# Recognition of a truncated hemoglobin by a nanobody

A phenylalanine projects from a helix of the group 1 truncated hemoglobin of Actinomycetes, offering a broad nonpolar face among aliphatic and charged neighbors. A nanobody (VHH) modelled over this site was edited stepwise, and each design was compared with the best one so far, the baseline. All structures and outcomes described here are computational predictions, untested by experiment.

Target sequence: MSTTLERLGGERTVSAVVTRFYAKALADPRLAGYFHGTNIELLRRHQTELFVAALTGDASRREPAESDNSLPGIHHDEYDLVIGYLADALRESSVEEDLLSGVLFVLAPLARDVTTVPAVPG

Starting nanobody: QVQLVESGGGLVQAGGSLRLSCAASGLTFRDVSFGWFRQAPGKEREFVAAISRNGSTEYADSVKGRFTISRDNSKNTQYLQMNSLKPEDTAVYYCAALVFRRRGGSTATIYWGQGTQVTVSS

This is the structural model for those sequences.
Amino acid sequence: MSTTLERLGGERTVSAVVTRFYAKALADPRLAGYFHGTNIELLRRHQTELFVAALTGDASRREPAESDNSLPGIHHDEYDLVIGYLADALRESSVEEDLLSGVLFVLAPLARDVTTVPAVPG
Amino acid sequence: QVQLVESGGGLVQAGGSLRLSCAASGLTFRDVSFGWFRQAPGKEREFVAAISRNGSTEYADSVKGRFTISRDNSKNTQYLQMNSLKPEDTAVYYCAALVFRRRGGSTATIYWGQGTQVTVSS
């Protein structure tokens, strides 16, 4: 029985999806402001690691929520943009539609945090 | 308007079983992929299970073999059968629906239910 990660094509596919996603997000003025002052290379690496962990089913690697919505992330409409760009990135990486929906659900909790880098003083 | 209503939560002893239901309205049920998520106190919301439009399933490793997701298109309802429950399964469980759209800059949207409490006593 293969993991979702293996069915997707492994870490190389995840890295490509993350790269495609951030290319789309950075090009969209509705999202680009969230990345002002952000080390994009560190962010992509961090998100790739989180996506890989989620797709192997290792939920124990997730950090606890420190506050509910005290750090306002992405508004409801912008969350839809994030999910849509993730879907587009998966399709462009040749992910089949049935696998794509499962992958999006696995990644959905992480989509709220795509602008968050690990504890880096800014 | 899309509505997702969870039911079937409650208190159960370790080793026991519960069946959660999620009734969906305001969408074309057969065109939607469904998922279940959970959030324990002090933790991030985590993926539990998903079922695609054509019945393909995904599970988190922590529930694989114990939980089964299913859908009944004739009743516009999806289900999570939870067997061999452990205290670690204690959480609020959320139904989710993934709808693909061809609008504007978003090609996918996730809708969330309000959640139902599951408590597993030792």

Numbering runs sequentially along each chain and follows no antibody scheme. At the start, target Phe105 was surrounded by the binder's Ser33, Phe37, Phe47, Ala50, Ala96 and Leu98. CDR2 faced target Glu97 and Asp98, while CDR3 extended along the helical stretch from target Asp80 to Arg91.

## 1. G35K and R101H

G35K in CDR1 with R101H in CDR3 was computed to be strongly unfavorable. Binder Gly35 had grazed target Phe105, and Arg101 had formed a salt bridge with target Asp80. The variant could not be placed reliably, so its contacts are unknown. Lysine may have crowded a charge against the ring, and mostly neutral histidine is a poor substitute in an ion pair.

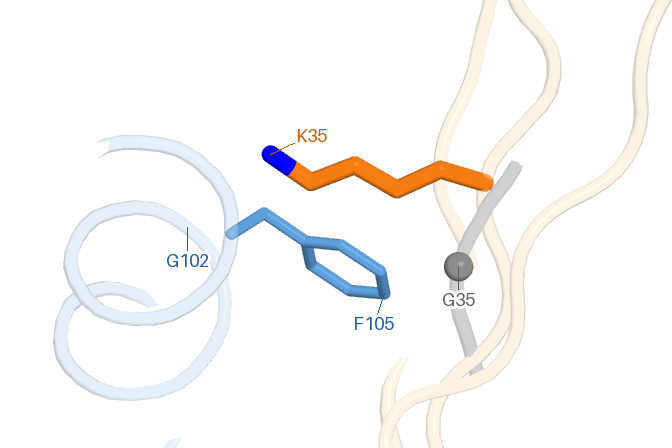
G35K beside target Gly102 and Phe105, with the old side chain gray, the new one orange and target residues blue. Dashes in these pictures mark polar contacts in a single prediction; the text counts only contacts that most of the models share.

## 2. L98E and F100Y

With L98E and F100Y, both in CDR3, the modelled interface deteriorated sharply. Binder Leu98 had rested against target Ser101, Leu104 and Phe105, and Phe100 against target Arg91, Leu100 and Leu104. No dependable arrangement emerged for the variant. Burying a carboxylate among nonpolar groups seems the likelier cost, although the tyrosine was not tested separately.

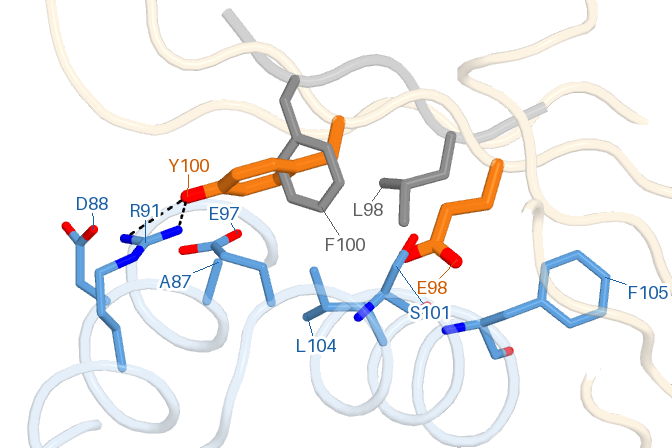
L98E and F100Y near target Arg91, Ser101, Leu104 and Phe105.

## 3. L98F and I110T

The CDR3 pair L98F and I110T was computed to be highly unfavorable, leaving the binding geometry uncertain. Binder Ile110 had covered target Ile83, a task less suited to the smaller, polar threonine. Phenylalanine may also have fitted poorly where Leu98 had met target Leu104 and Phe105.

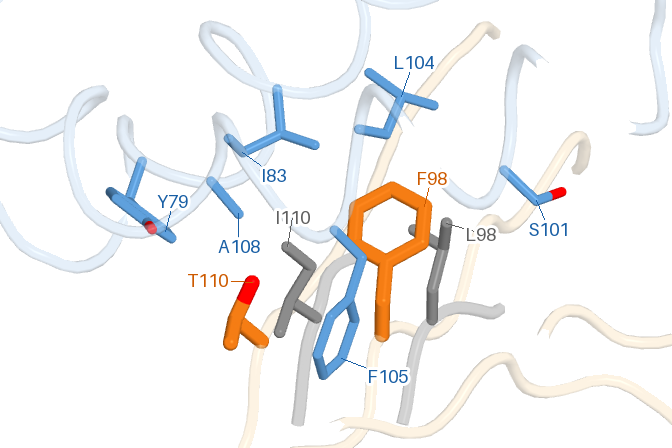
L98F and I110T with target Ile83, Leu104 and Phe105.

## 4. S33A and E58N

S33A in CDR1 and E58N in CDR2 left the modelled interface about as good as before, and neither was kept. Binder Ala33 still met target Phe105 but lacked serine's hydrogen bond to target Ser101. Asn58 gave up a hydrogen bond to target Thr4 and a salt bridge to Arg7, making only glancing contacts. These polar links may have been worth little once competition from water was counted.

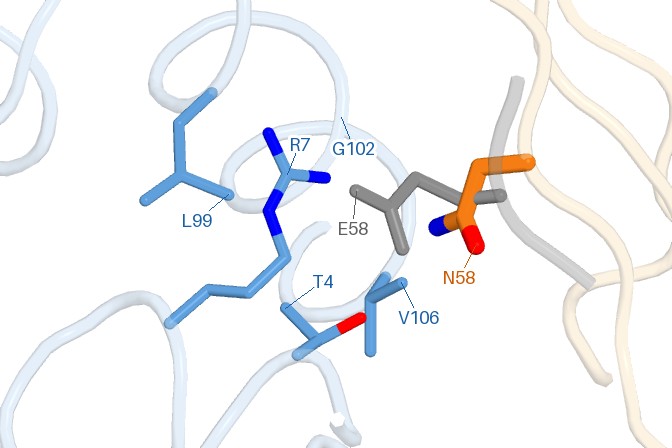
E58N near target Thr4, Arg7, Gly102 and Val106.

## 5. S33A and F34L

When S33A was paired with its CDR1 neighbor F34L, the modelled interface improved. Binder Ala33 stayed against target Phe105, while Leu34, like its predecessor, scarcely reached it. Elsewhere, binder Ser52 gained a hydrogen bond to target Asp98, and Ala96 drew away from Phe105. The benefit may have come indirectly, through a resettling of the loops. Both edits entered the baseline.

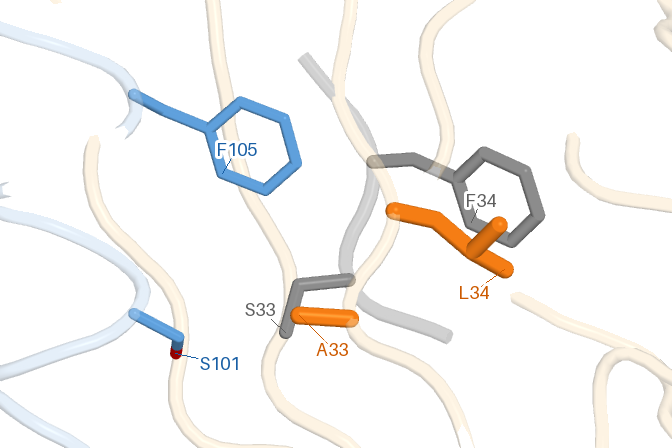
S33A and F34L beside target Ser101 and Phe105.

## 6. A50T and G104R

A50T in CDR2 with G104R in CDR3 was computed to be unfavorable. Binder Thr50 kept alanine's contact with target Phe105. Gly104, however, had made a backbone hydrogen bond to target Arg30, whereas Arg104 found no lasting partner. The bond from binder Ser52 to target Asp98 also disappeared. Glycine may have permitted a loop shape that arginine resisted.

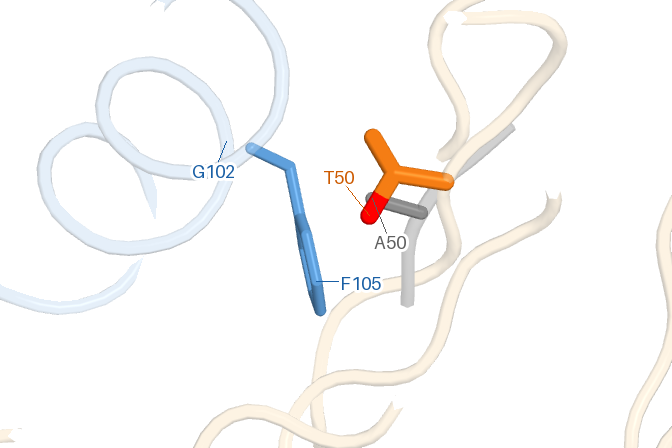
A50T next to target Gly102 and Phe105.

## 7. N54D and A108L

After N54D in CDR2 and A108L in CDR3, the modelled interface deteriorated severely, and no trustworthy placement remained. Binder Asn54 had hydrogen-bonded to target Asp98, so aspartate would have replaced a donor with a repelling charge. Binder Ala108 had sat against target Ile83, where leucine may have lacked room.

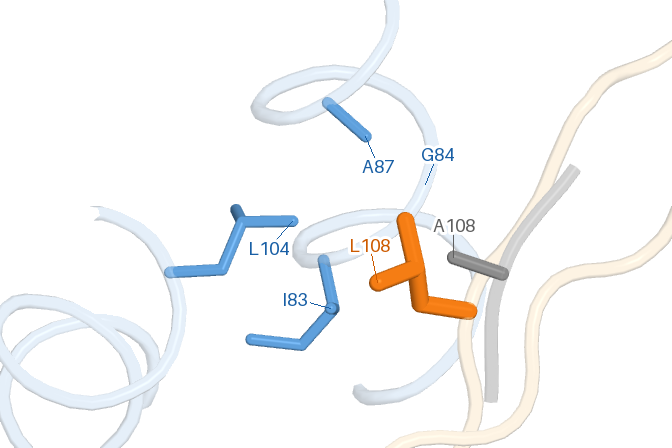
A108L facing target Ile83, Gly84, Ala87 and Leu104.

## 8. G35L and S52G

Combining G35L in CDR1 with S52G in CDR2 was computed to be very unfavorable, and the complex was poorly defined. Glycine lacked the hydroxyl that binder Ser52 had offered target Asp98. Leucine, like the earlier lysine, added bulk at binder position 35, suggesting that target Phe105 needed the space left by glycine.

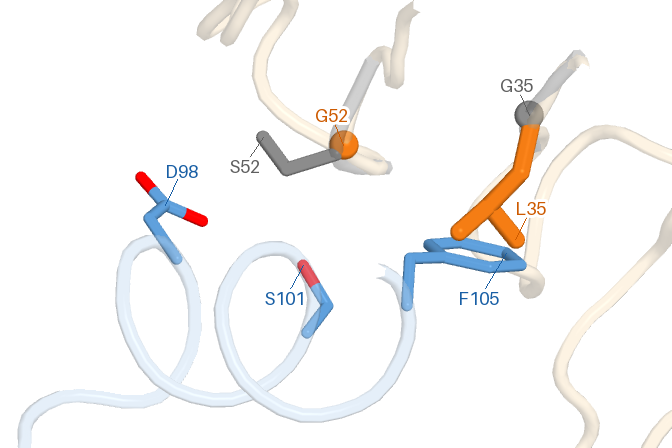
G35L and S52G, with the variant superimposed on the earlier design's pose, near target Asp98, Ser101 and Phe105.

## 9. A50L and F100K

The modelled interface deteriorated with A50L in CDR2 and F100K in CDR3. Binder Leu50 reached target Gly102 as well as Phe105. Lys100 exchanged phenylalanine's packing against target Leu100 and Leu104 for a salt bridge to Glu97 and hydrogen bonds to that residue's backbone and to Ser101. Binder Ser52 meanwhile lost hold of target Asp98. The new polar links apparently did not repay what was surrendered.

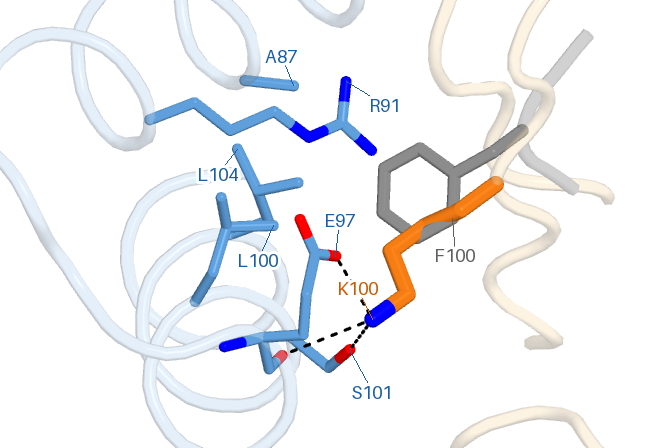
F100K among target Glu97, Leu100, Ser101 and Leu104.

## 10. L34Y and G104E

L34Y in CDR1 and G104E in CDR3 were together computed to be unfavorable. Binder Tyr34 remained marginal to target Phe105, and Glu104 lost glycine's backbone bond to target Arg30. Binder Ala33 also left Phe105, and Ser52 stopped hydrogen-bonding to target Asp98. Opposite charges at binder position 104 had now fared alike, hinting that the loss of glycine mattered more than charge.

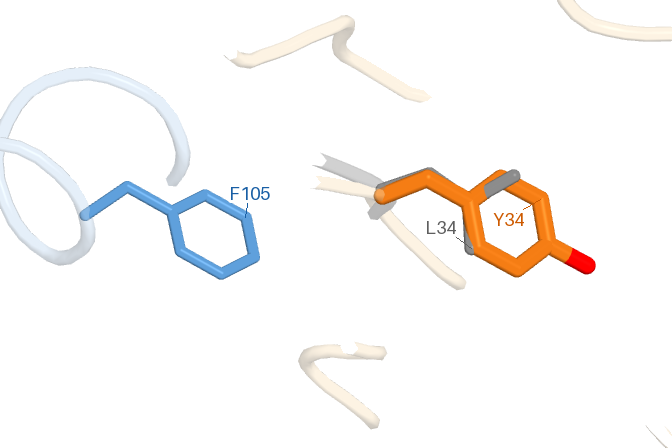
L34Y beside target Phe105.

## 11. A96W and I110M

A96W and I110M, both in CDR3, made the modelled interface deteriorate greatly, with no credible docking geometry. Binder Ala96 had lain at the edge of target Phe105, and an indole there may have obstructed the ring's approach. The effect of flexible methionine, where Ile110 had met target Ile83, could not be separated.

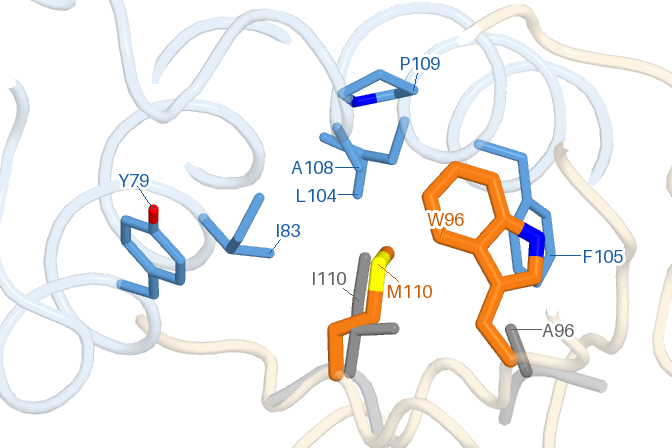
A96W and I110M near target Ile83, Phe105, Ala108 and Pro109.

## 12. R53K and N54H

The adjacent CDR2 edits R53K and N54H were computed to be favorable, and both were carried forward. Neither arginine nor lysine at binder position 53 held a persistent contact in this comparison. His54 preserved asparagine's hydrogen bond and packing with target Asp98, consistent with imidazole also being a donor. Framework Phe37 gained contact with target Ala108, but the contacts at the edited positions did not explain the gain.

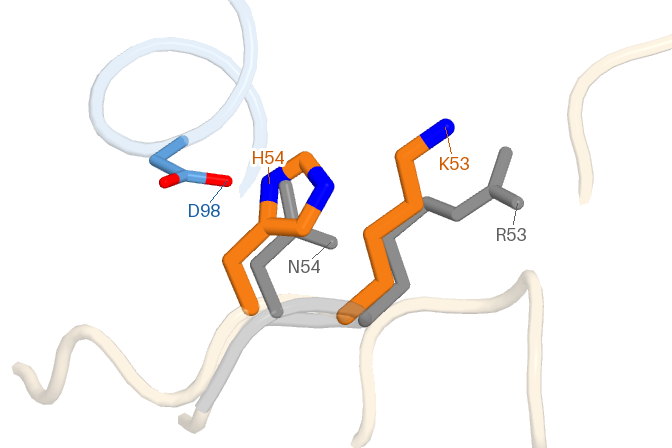
R53K and N54H near target Asp98.

## 13. F100L and S106T

F100L and S106T in CDR3 were computed to be roughly neutral, so the baseline stood. Binder Leu100 touched target Glu97 and Leu100, where phenylalanine had covered target Ala87, Leu100 and Leu104. Binder Thr106 stayed against target Asp80 but lost serine's bond to its backbone and the contact with Leu81. A smaller nonpolar side chain thus seemed tolerable at binder position 100.

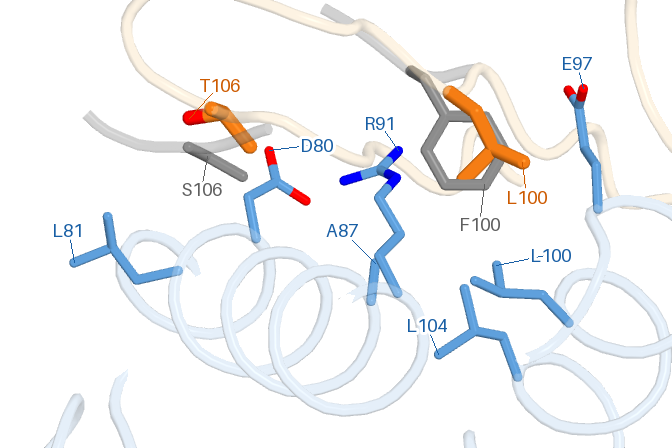
F100L and S106T with target Asp80, Glu97, Leu100 and Leu104.

## 14. G105Q and I110F

With G105Q and I110F in CDR3, the modelled interface improved. Binder Ile110 had engaged only target Ile83, whereas Phe110 spanned target Ile83, Leu104, Phe105 and Ala108. Binder Gln105 merely brushed target Arg30 and Leu81. Elsewhere, binder Thr107 gained a hydrogen bond to target Arg91, and Ala33 lost its packing against Phe105. The ring's wider nonpolar coverage is a plausible cause, though it was not isolated. Both edits joined the baseline.

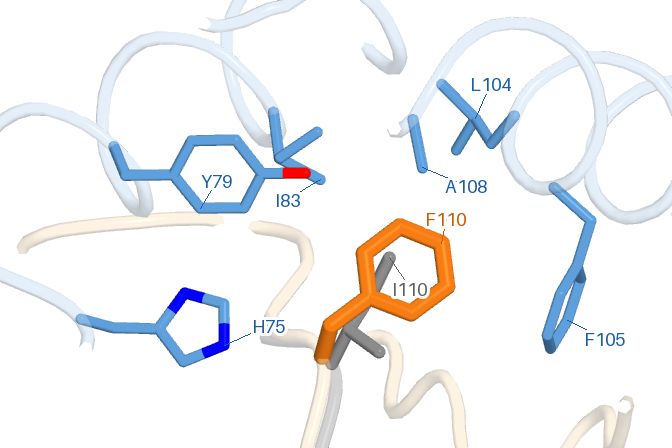
I110F among target Ile83, Leu104, Phe105 and Ala108.

## 15. F100E and F110L

The CDR3 edits F100E and F110L were computed to be strongly unfavorable. Binder Glu100 abandoned target Leu100, Ser101 and Leu104 for a salt bridge with Arg91, at the price of lying near the like charge of target Glu97. Binder Leu110 retained only target Phe105. The baseline's links from binder Lys53 to target Glu97 and from Ser106 to Asp80 also vanished. Uncovering both nonpolar patches probably outweighed the new ion pair.

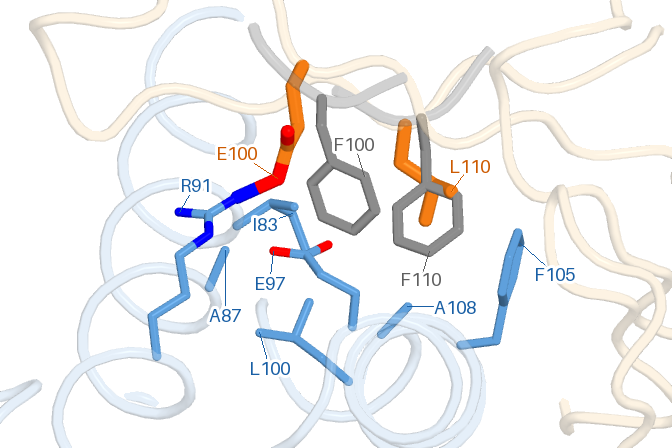
F100E and F110L near target Ile83, Arg91, Glu97 and Phe105.

## 16. L98F and F110W

Enlarging two CDR3 side chains through L98F and F110W made the modelled interface deteriorate steeply. Binder Phe98 reached target Ile83 instead of Ser101, and Trp110 reached target Tyr79 instead of Leu104. Binder Lys53 lost its salt bridge to target Glu97, and Ser106 its bond to the target Asp80 backbone. The extra bulk may have pushed surrounding polar groups out of register.

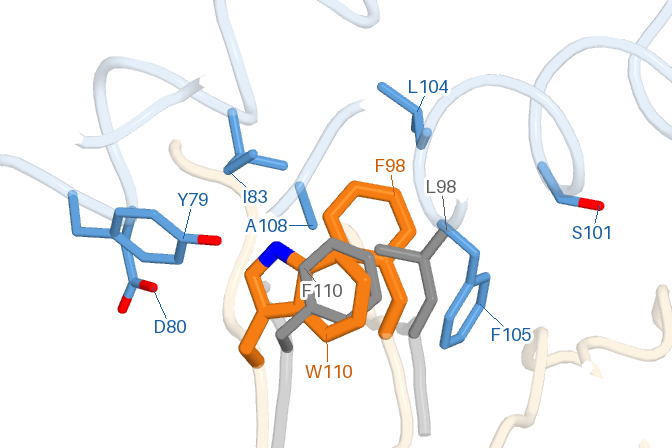
L98F and F110W with target Tyr79, Ile83, Leu104 and Phe105.

## 17. L98W and T107N

L98W with T107N, both in CDR3, was computed to be highly unfavorable. Binder Trp98 kept target Leu104 and Phe105 but shifted from Ser101 to Ile83. Binder Thr107 had hydrogen-bonded to target Asp88, Arg91 and the Gly84 backbone, whereas Asn107 only skimmed Leu81. The polar links of binder Lys53 and Ser106 broke again. Crowding and the lost hydrogen bonds could each have contributed.

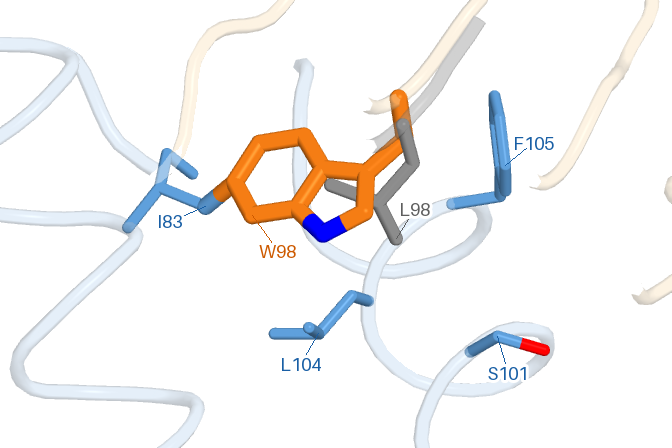
L98W beside target Ile83, Ser101, Leu104 and Phe105.

## 18. L34V and F110L

Under L34V in CDR1 and F110L in CDR3, the modelled interface deteriorated. Binder Val34, like leucine, hardly met target Phe105. Leu110 again held Phe105 but released target Ile83, Leu104 and Ala108. Because the contacts at position 34 were unchanged, the missing aromatic ring is the more likely explanation.

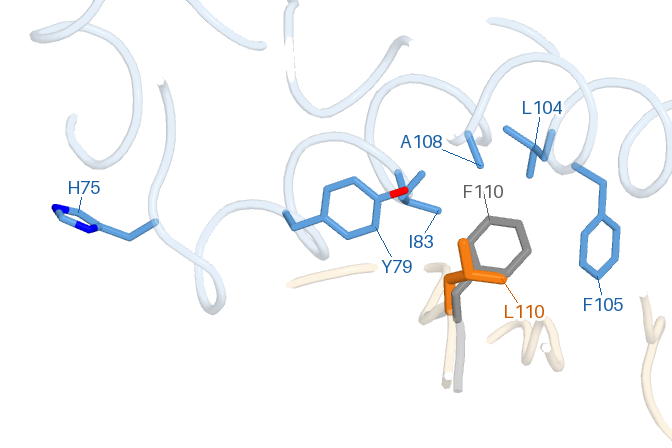
F110L among target Ile83, Leu104, Phe105 and Ala108.

## The resulting nanobody

Design 14 was the best overall, carrying S33A, F34L, R53K, N54H, G105Q and I110F. Its interface was predicted with confidence and computed to be far more favorable than that of the starting nanobody.

Its sequence: QVQLVESGGGLVQAGGSLRLSCAASGLTFRDVALGWFRQAPGKEREFVAAISKHGSTEYADSVKGRFTISRDNSKNTQYLQMNSLKPEDTAVYYCAALVFRRRGQSTATFYWGQGTQVTVSS

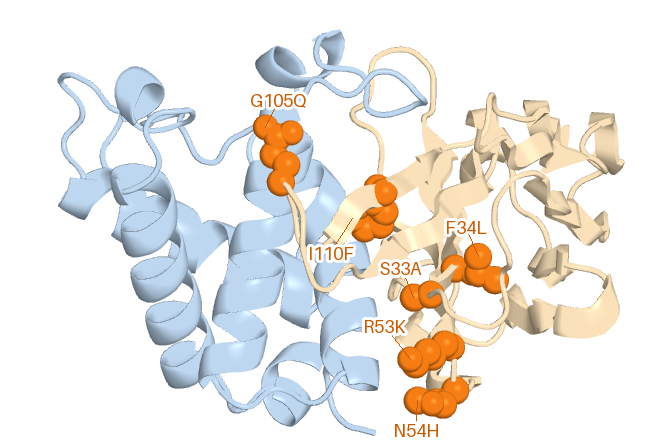
The whole final complex, with the target pale blue, the binder pale orange and side chains that differ from the start as orange spheres.

## What the target asks of a binder

The predictions favor a fitted nonpolar surface around target Phe105 and its neighbors Ile83 and Leu104. Binder Phe37, Phe47, Ala50, Leu98 and Phe110 supplied it, with Phe100 extending the cover to target Leu100. Since edits came in pairs, individual preferences remain inferences: leucine at binder position 98, phenylalanine at 110, and phenylalanine or leucine at 100.

Around that core, the models favor hydrogen-bond donors at binder positions 52 and 54 facing target Asp98, and small hydroxyl-bearing residues at 106 and 107 along the helix carrying target Asp80 and Asp88. A basic residue at binder position 53 can pair with target Glu97, while the salt bridge of binder Glu58 appeared dispensable.

The predictions argue against enlarging binder positions 35, 50, 96 and 108, replacing Gly104, placing an acid at 54, or introducing charge at 98 or 100. They also disfavor aromatic rings at binder position 98 and tryptophan at 110. Added bulk in the core was favored only where it covered more nonpolar surface while leaving the surrounding hydrogen bonds intact.